A nanobody against a RelE/ParE family toxin, edit by edit

The binder covers a surface made by the target's first β-strand, two helices and the short loop between them, where greasy patches lie close to charged side chains. The target is a type II toxin-antitoxin system RelE/ParE family toxin from an unclassified actinomycetote. In bacteria, such toxins are held in check by a partner antitoxin. The binder is a nanobody, a single antibody domain that makes contact mainly through its loops. Structures and binding outcomes here are all computed from models, and none has been tested at the bench.

Target sequence: MEFTATPEFLEVYTILDDPTAECVDRAIRRVLVQPDSAWARQNRVVGELGSSWLIALRCHGHDLALYWRQVEAESVELLLLLRQ

Starting binder sequence: DVQLVESGGGLVQPGGSLRLSCAASGRTFRYNSMGWFRQAPGKEREFVVAITAGGSTNDAVSLEGRFTISRDNAKNTVYLQINSLRPEDTAVYYCASSLFRFEPIDSSGSTVNYWGQGTLVTVSS

Modelled complex:
């Protein structure tokens, strides 16, 4: 499974502290291994350009939202990472 | 985007040592997992060694610890130290980078996002 990331995702991701970034890395890995899983697709977000998925994460006491979409059968895109 | 440029390849004698460098350009080098692969003539590309942003390393067991990776984040450079060179180490060596920070690059190469152009190491018999 290939993946890319938007500039918006990277702006948040690169400034995370190490434990939080490690936690987010594990969540990304789970999406890449099983993008069709109930966990990876727990929250559907529908917009003008189609469906994307939101994953609620708890990383070392921080609540985050990981936003991603399936681009093609073998490719995903990391869209956004939000602190909640 | 990340660009990776390898250097330090050349002709060496068996039993010698060589240090390869990988200069990375791009905004987030110090946050990327990095690695080295190689491809010998007529063979598939194979994993050599990798390092995470946190400094954890993993290597191919078959290479018996002769290959050591290190990183210098101030210079945006990753190094490969190759010791006790053998003729079978003759290959093009590739630097690799992942968007992951702490997920290591592994033998599958599935998490590699950027590849260098390669540098040739020739070990004469």
């Amino acid at each position: 499974m290939e993946f890319t990331a938007t500039p918006e995702f990277l702006e948040v991701y690169t400034i995370l502290d190490d434990p939080t970034a490690e936690c987010v890395d594990r969540a990304i890995r789970r999406v890449l291994v099983q993008p069709d899983s109930a966990w990876a697709r727990q929250n559907r977000v529908v917009g003008e350009l189609g469906s994307s998925w939101l994953i609620a994460l708890r990383c070392h006491g921080h609540d985050l939202a990981l936003y991603w979409r399936q681009v093609e059968a073998e490719s995903v895109e990391l869209l956004l990472l939000l602190r909640q | 985007d990340v660009q990776l440029v390898e250097s330090g390849g050349g002709l060496v004698q068996p039993g010698g040592s060589l240090r390869l460098s990988c200069a990375a350009s791009g905004r987030t080098f110090r946050y990327n997992s990095m690695g080295w692969f190689r491809q010998a003539p007529g063979k598939e590309r194979e994993f050599v060694v990798a390092i995470t942003a946190g400094g954890s390393t993993n290597d191919a067991v078959s290479l018996e610890g002769r290959f050591t990776i290190s990183r210098d984040n101030a210079k945006n450079t990753v190094y490969l130290q190759i010791n006790s060179l053998r003729p079978e180490d003759t290959a093009v060596y590739y630097c690799a980078s992942s968007l992951f920070r702490f997920e290591p690059i592994d033998s599958s190469g599935s998490t590699v996002n950027y590849w260098g152009q390669g540098t040739l190491v020739t070990v004469s018999s």

Residues are numbered sequentially along each chain, not by an antibody scheme. On the target, Phe3 lies in the strand, Leu10 and Tyr13 in the first helix, and Asp18, Ala21, Glu22, Asp25, Ile28, Arg29 and Leu32 in the second. In the starting model, the third loop of the binder (CDR3) does most of the work. Its Leu99 and Phe100 cover Phe3, with Phe100 reaching on to Ile28 and Leu32. Its Arg101 pairs with Asp18, and its Phe102 and Glu103 lie along the second helix. From CDR1, Thr28 touches Thr14. Each trial below is compared with the reference, meaning the best design so far, which at first is the starting binder.

Trial 1. The edit is Ser107 to Lys, late in CDR3, where the serine makes no steady contact with the target. In the model, Ser107 to Lys greatly strengthens binding to the target, and the edited design becomes the reference. The lysine makes no steady contact either; the one gain is a hydrogen bond from the backbone of binder Leu99 to target Tyr13. The contacts explain little of so large an effect, though a positive charge may suit a target with more acidic than basic residues.

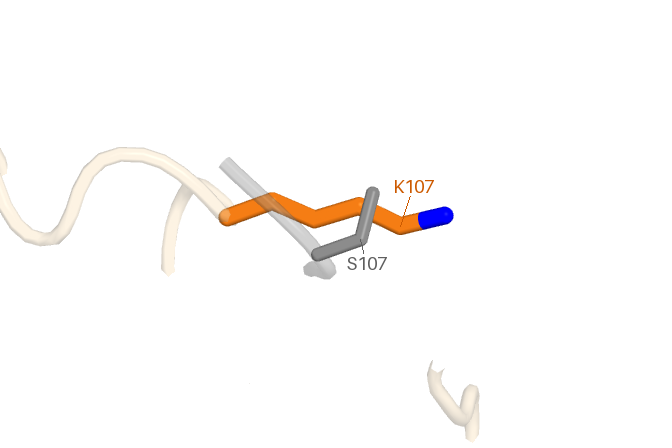
Ser107 to Lys in the binder, with the old side chain in gray and the new one in orange; target residues are drawn in blue in these views, but none is close enough to appear here. In every panel, a dashed line is a polar contact in that particular model; the text goes by what most predictions agree on, which may be fewer bonds.

Trial 2. The edit is Phe102 to His. The phenylalanine sits in mid-CDR3, packed against target Asp18, Ala21 and Glu22, while its backbone hydrogen-bonds to Asp25. For the Phe102 to His variant, the predicted strength of binding shrinks by a large margin, and the reference stays as it was. Yet the histidine keeps every one of those contacts. Nearby, Arg101 and Glu103 each gain a hydrogen bond, while Leu99 loses its bond to Tyr13. That single loss hardly accounts for the result, so the contacts leave it mostly unexplained.

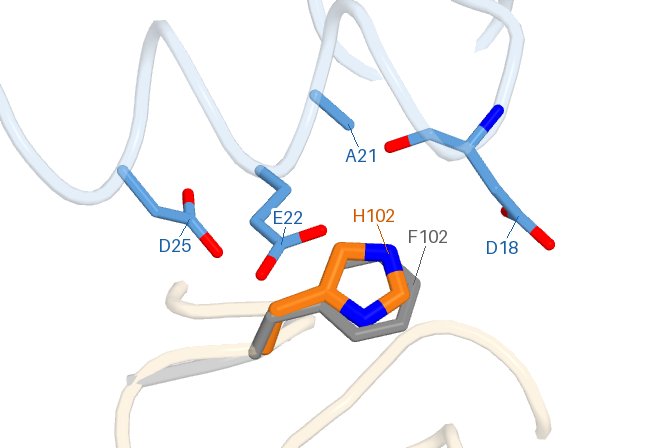
Phe102 to His in the binder, near target residues Asp18, Ala21, Glu22 and Asp25.

Trial 3. The edit is Glu103 to Val. In the reference, this CDR3 glutamate lies against target Asp25 and Arg29 and forms a salt bridge with the arginine. Relative to the reference, Glu103 to Val makes the binder a far poorer one by prediction, and it is not carried forward. The valine still touches Asp25 and Arg29, but the salt bridge is gone, and binder Thr111 no longer rests on Phe3. The likely reason is that an uncharged side chain leaves Arg29 without its acidic partner.

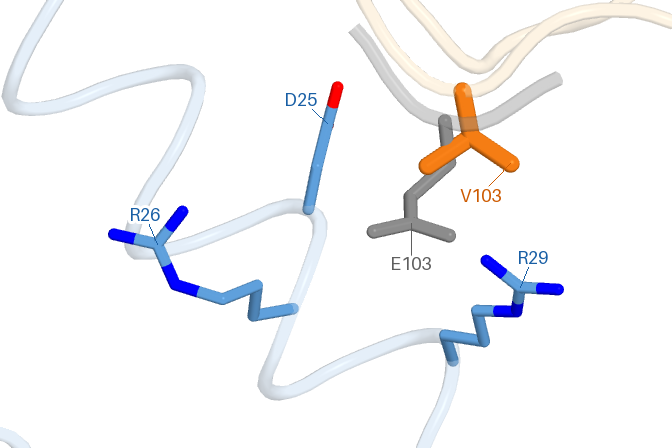
Glu103 to Val in the binder, near target residues Asp25, Arg26 and Arg29.

Trial 4. The edit is Asp106 to Pro, also in CDR3. The aspartate forms a second salt bridge with target Arg29, alongside the one from Glu103. The Asp106 to Pro variant is predicted to bind much more weakly than the reference, which therefore stands. The model gives the variant no dependable placement, so its new contacts cannot be read. Proline has no charge to offer Arg29, which probably contributes to the loss.

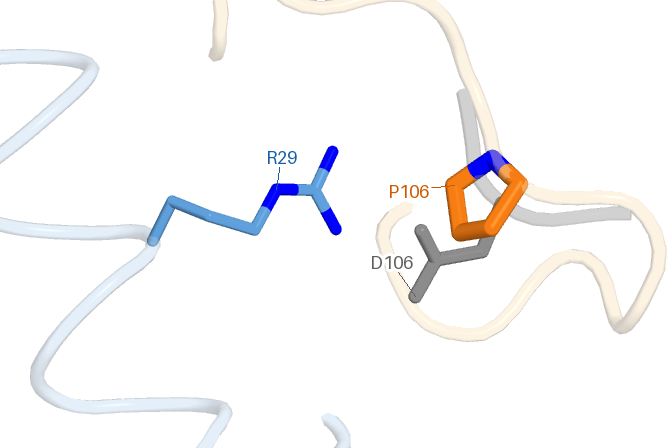
Asp106 to Pro in the binder, laid onto the earlier design's pose, near target residue Arg29.

Trial 5. The edit is Leu99 to Lys, near the start of CDR3. The leucine side chain packs against target Phe3 and Leu10, and its backbone hydrogen-bonds to Tyr13. Leu99 to Lys is predicted to be highly unfavorable for binding, and the reference is kept. No trustworthy arrangement of the lysine emerges. A charged side chain probably fits poorly where a greasy one sat between Phe3 and Leu10.

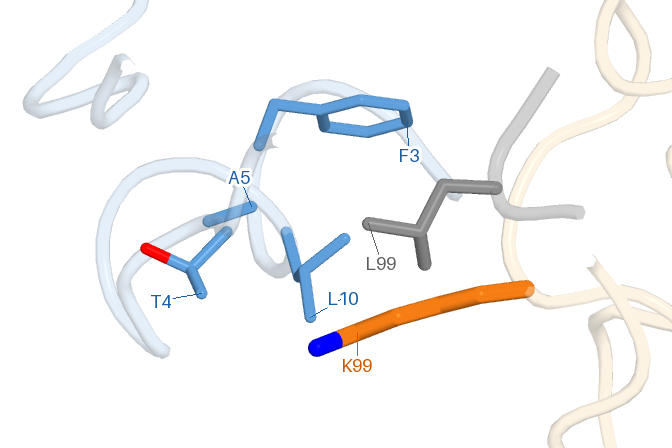
Leu99 to Lys in the binder, near target residues Phe3, Thr4, Ala5 and Leu10.

Trial 6. The edit is Pro104 to Arg, in the stretch of CDR3 that runs past target Arg29. What the proline contributes is a hydrogen bond from its backbone to that arginine. In the model, Pro104 to Arg weakens binding to the target, a plain loss rather than a drastic one, and the reference does not change. The new arginine makes no steady contact, and the backbone bond disappears. Placing a second positive charge near Arg29 may be part of the reason.

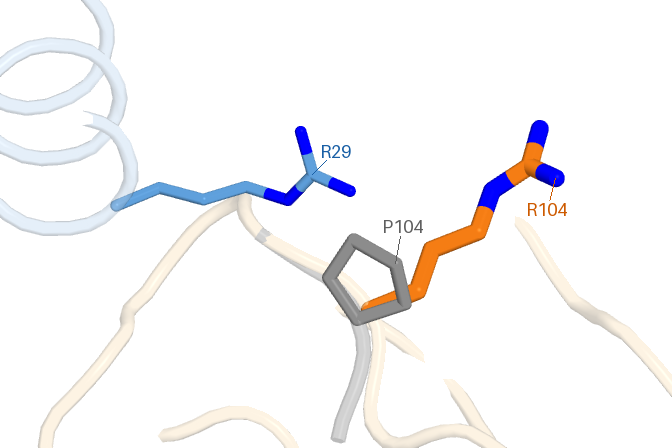
Pro104 to Arg in the binder, near target residue Arg29.

Trial 7. The edit is Glu103 to Trp, at the position where the glutamate packs on target Asp25 and Arg29 and pairs with the arginine's charge. For the Glu103 to Trp variant, the predicted strength of binding shrinks sharply, so the glutamate stays in the reference. The tryptophan's position is too uncertain for its contacts to be described. Like valine, tryptophan lacks the negative charge that Arg29 appears to call for, and its bulk does not seem to make up for that.

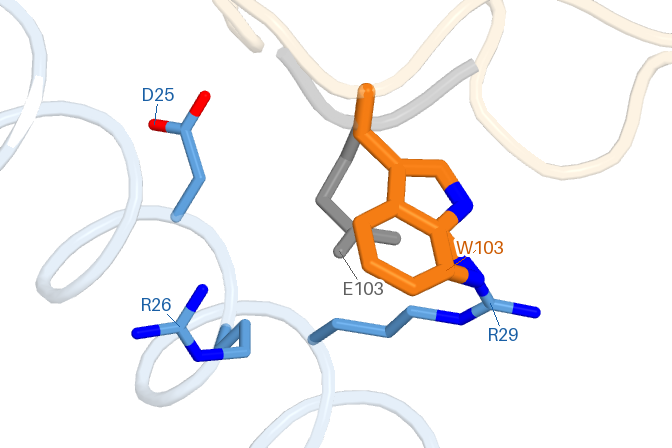
Glu103 to Trp in the binder, near target residues Asp25, Arg26 and Arg29.

Trial 8. The edit is Ser98 to Asn, at the beginning of CDR3, where the serine only grazes target Phe3. Relative to the reference, Ser98 to Asn makes the binder a much poorer one in the predictions, and the serine is retained. The model does not place the asparagine with any confidence. Since the serine touches so little, the contacts do not explain the size of the drop.

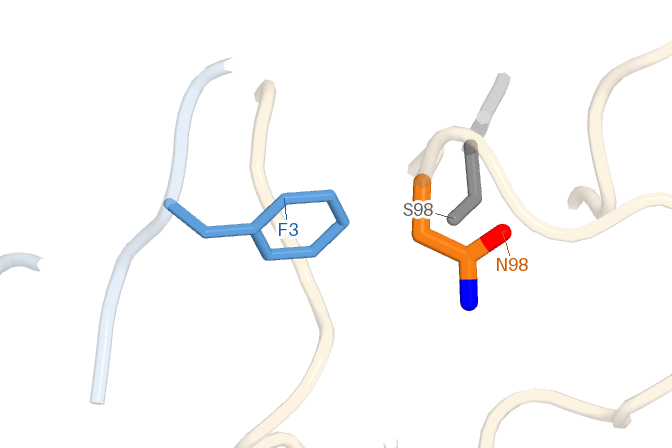
Ser98 to Asn in the binder, near target residue Phe3.

Trial 9. Two edits come together: Leu99 to His and Phe100 to Arg. Leu99 packs on target Phe3 and Leu10 and bonds through its backbone to Tyr13. Phe100, its neighbor in CDR3, lies across Phe3, Asp25, Ile28, Arg29 and Leu32. The double variant is predicted to bind far more weakly than the reference, which is unchanged. Neither new residue settles into a reliable position. Two greasy side chains give way to polar ones against a largely greasy patch, a plausible cause, but the trial cannot divide the loss between them.

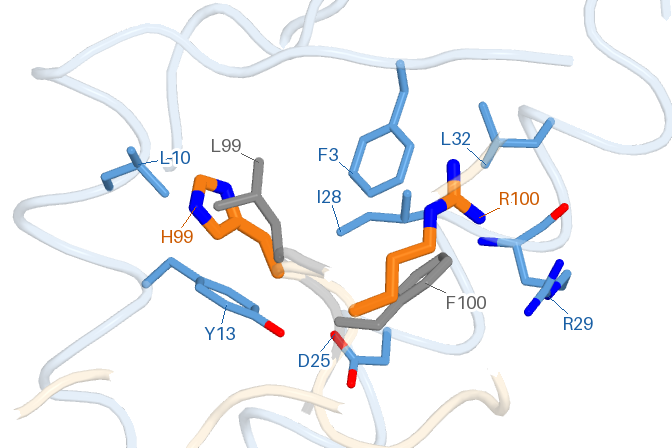
Leu99 to His and Phe100 to Arg in the binder, laid onto the earlier design's pose, near target residues Phe3, Leu10, Tyr13, Asp25, Ile28, Arg29 and Leu32.

Trial 10. The edits are Phe102 to His and Glu103 to Val, each already seen alone. Phe102 packs on target Asp18, Ala21 and Glu22, with a backbone bond to Asp25; Glu103 packs on Asp25 and Arg29 and holds the salt bridge to Arg29. The pair is predicted to be strongly unfavorable for binding, and neither edit enters the reference. The model offers no firm pose for either residue. The result agrees with the two single edits, and the loss of the charge facing Arg29 probably matters here too.

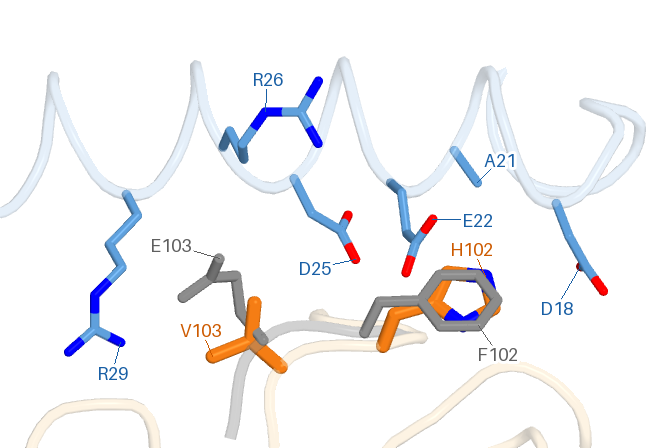
Phe102 to His and Glu103 to Val in the binder, near target residues Asp18, Ala21, Glu22, Asp25, Arg26 and Arg29.

Trial 11. The edits are Tyr31 to Lys and Leu99 to Lys. Tyr31, in CDR1, has no steady contact with the target, whereas Leu99 packs on Phe3 and Leu10 and bonds through its backbone to Tyr13. In the model, the pair greatly weakens binding to the target, and the reference keeps both original residues. Neither lysine is placed clearly enough to describe. Leu99 to Lys gave a similarly large predicted loss alone, so a charge on the greasy patch may again be to blame; the trial says little about position 31.

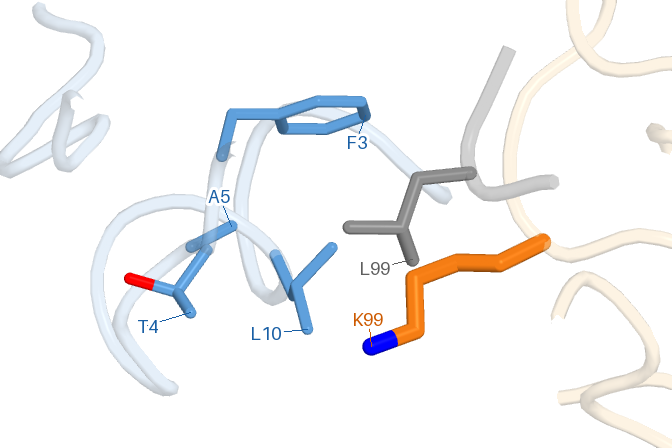
Leu99 to Lys in the binder, from the variant that also carries Tyr31 to Lys, near target residues Phe3, Thr4, Ala5 and Leu10.

Trial 12. The edit is Phe102 to Ala, which cuts back the side chain that lies on target Asp18, Ala21 and Glu22. For the Phe102 to Ala variant, the expected strength of binding shrinks greatly, and the reference is not altered. The small alanine reaches only Glu22, though the backbone bond to Asp25 survives. Binder Arg27 gains contact with Leu10, while Thr111 loses Phe3. Lost packing area is a reasonable explanation for alanine, though not for histidine, which kept these contacts.

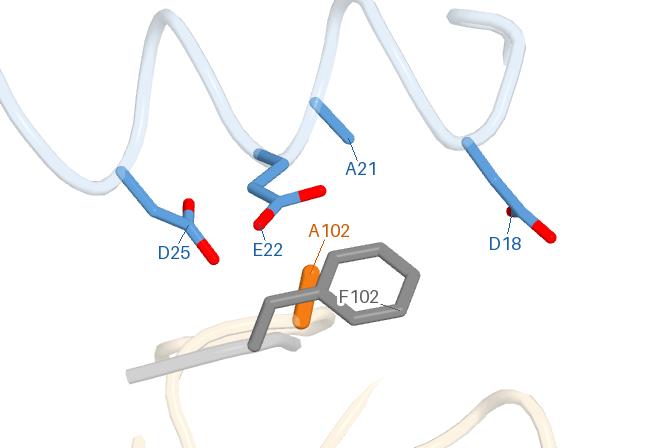
Phe102 to Ala in the binder, near target residues Asp18, Ala21, Glu22 and Asp25.

Trial 13. The edits are Tyr31 to Lys and Phe102 to His. Tyr31 makes no steady contact, and Phe102 has its usual packing on target Asp18, Ala21 and Glu22 plus the backbone bond to Asp25. Relative to the reference, the pair makes the binder a better one by prediction, a plain gain, and both edits join Lys107 in the new reference. Lys31 now forms a salt bridge with Asp18, and His102 keeps all the contacts of the phenylalanine. Because histidine alone was predicted to be much worse, the new charge pair is the likelier source of the gain, but Tyr31 to Lys has not been tried by itself.

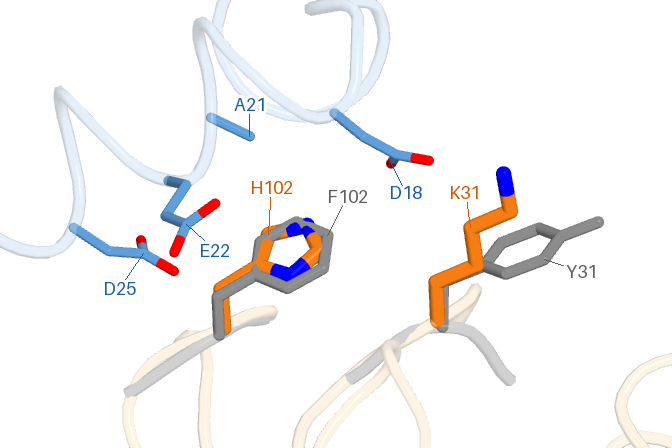
Tyr31 to Lys and Phe102 to His in the binder, near target residues Asp18, Ala21, Glu22 and Asp25.

Trial 14. The edit is Glu103 to Val, now beside Lys31 and His102. The glutamate still packs on target Asp25 and Arg29 and holds its salt bridge to Arg29. The Glu103 to Val variant is expected to bind far more weakly than the new reference, which remains in place. The whole pose shifts: Val103 moves onto Phe3, Asp25 and Ile28, Phe100 slides toward Phe9, Leu10 and Tyr13, and Leu99 loses both Phe3 and Tyr13. As before, the missing negative charge opposite Arg29 is the probable cause.

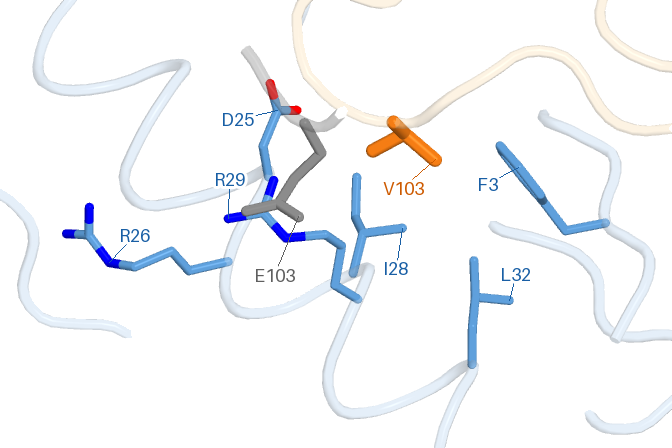
Glu103 to Val in the binder, near target residues Phe3, Asp25, Arg26, Ile28, Arg29 and Leu32.

Trial 15. The edits are Asn32 to His and Glu103 to Val. Asn32, in CDR1, has no steady contact with the target; Glu103 has the packing and the salt bridge just described. The pair is predicted to be very unfavorable for binding, and the reference is untouched. No believable pose comes out for either residue. The loss of Glu103's charge could suffice to explain this, which leaves the effect of histidine at position 32 unknown.

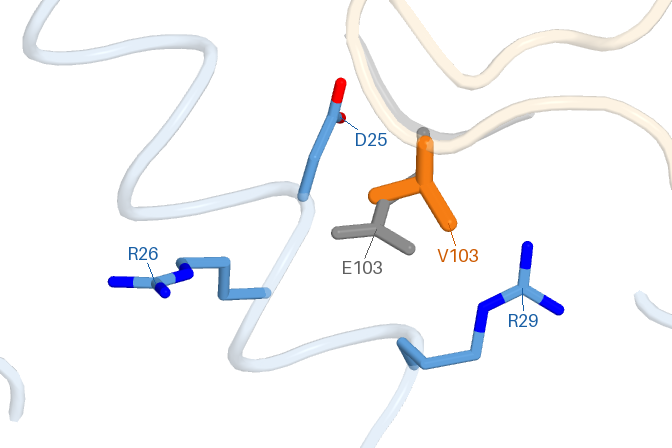
Glu103 to Val in the binder, from the variant that also carries Asn32 to His, laid onto the earlier design's pose, near target residues Asp25, Arg26 and Arg29.

Trial 16. The edit is Leu99 to Lys, in the reference that carries Lys31 and His102. Here the leucine packs on target Phe3 and its backbone bonds to Tyr13. In the model, Leu99 to Lys weakens binding to the target by a wide margin, and the leucine stays. The lysine has no well-defined position. The simplest inference is again that a charged side chain suits poorly the place of a greasy one beside Phe3.

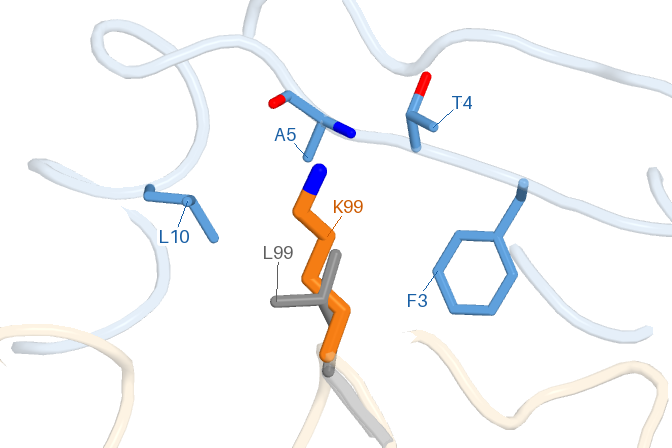
Leu99 to Lys in the binder, laid onto the earlier design's pose, near target residues Phe3, Thr4, Ala5 and Leu10.

The best design overall is therefore the one from trial 13, which differs from the start by Tyr31 to Lys, Phe102 to His and Ser107 to Lys. It is predicted to bind far better than the starting binder, and its modeled interface is held with moderate confidence.

Final binder sequence: DVQLVESGGGLVQPGGSLRLSCAASGRTFRKNSMGWFRQAPGKEREFVVAITAGGSTNDAVSLEGRFTISRDNAKNTVYLQINSLRPEDTAVYYCASSLFRHEPIDKSGSTVNYWGQGTLVTVSS

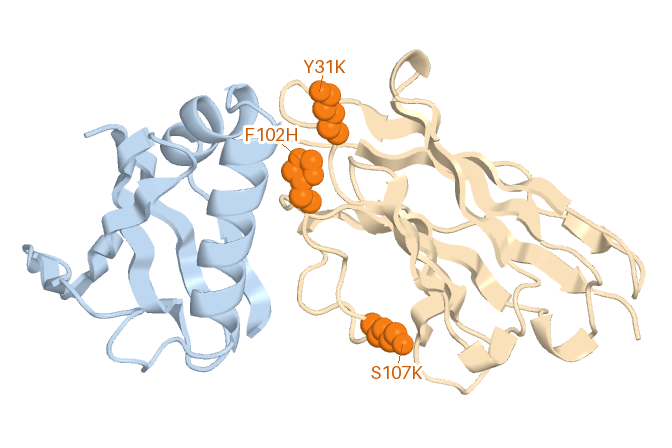
The whole final complex, with the target in pale blue, the binder in pale orange and the side chains that differ from the start as orange spheres.

What the predictions favor against this target is a CDR3 that matches greasy to greasy and charge to opposite charge. Position 99 calls for a greasy side chain such as leucine against Phe3: lysine is predicted to be much worse in every trial, and so is histidine, though that came with a second edit. Phe100 probably deserves the same care, since it covers Phe3, Ile28 and Leu32, but it was changed only together with Leu99.

Around target Arg29, the predictions favor acids on the binder. Glu103 is the clearest case, as neither valine nor tryptophan replaces it well, and Asp106 appears to matter too, on the evidence of proline alone. Pro104, between them, is better left than changed to arginine. Around target Asp18, positive charge looks welcome: Arg101 pairs with it in the starting and final models and was never varied, and Lys31 joins it in the best design. Position 102 depends on its surroundings. Alanine looks too small, and histidine is predicted to do well only alongside Lys31.

Two positions are reminders that contacts do not tell everything. In the predictions, Lys107 is strongly favored without touching the target, and Ser98 tolerates asparagine poorly although it barely meets Phe3. The changes to avoid, then, are charged or polar residues at the greasy patch by Phe3, and any edit that removes the acids facing Arg29.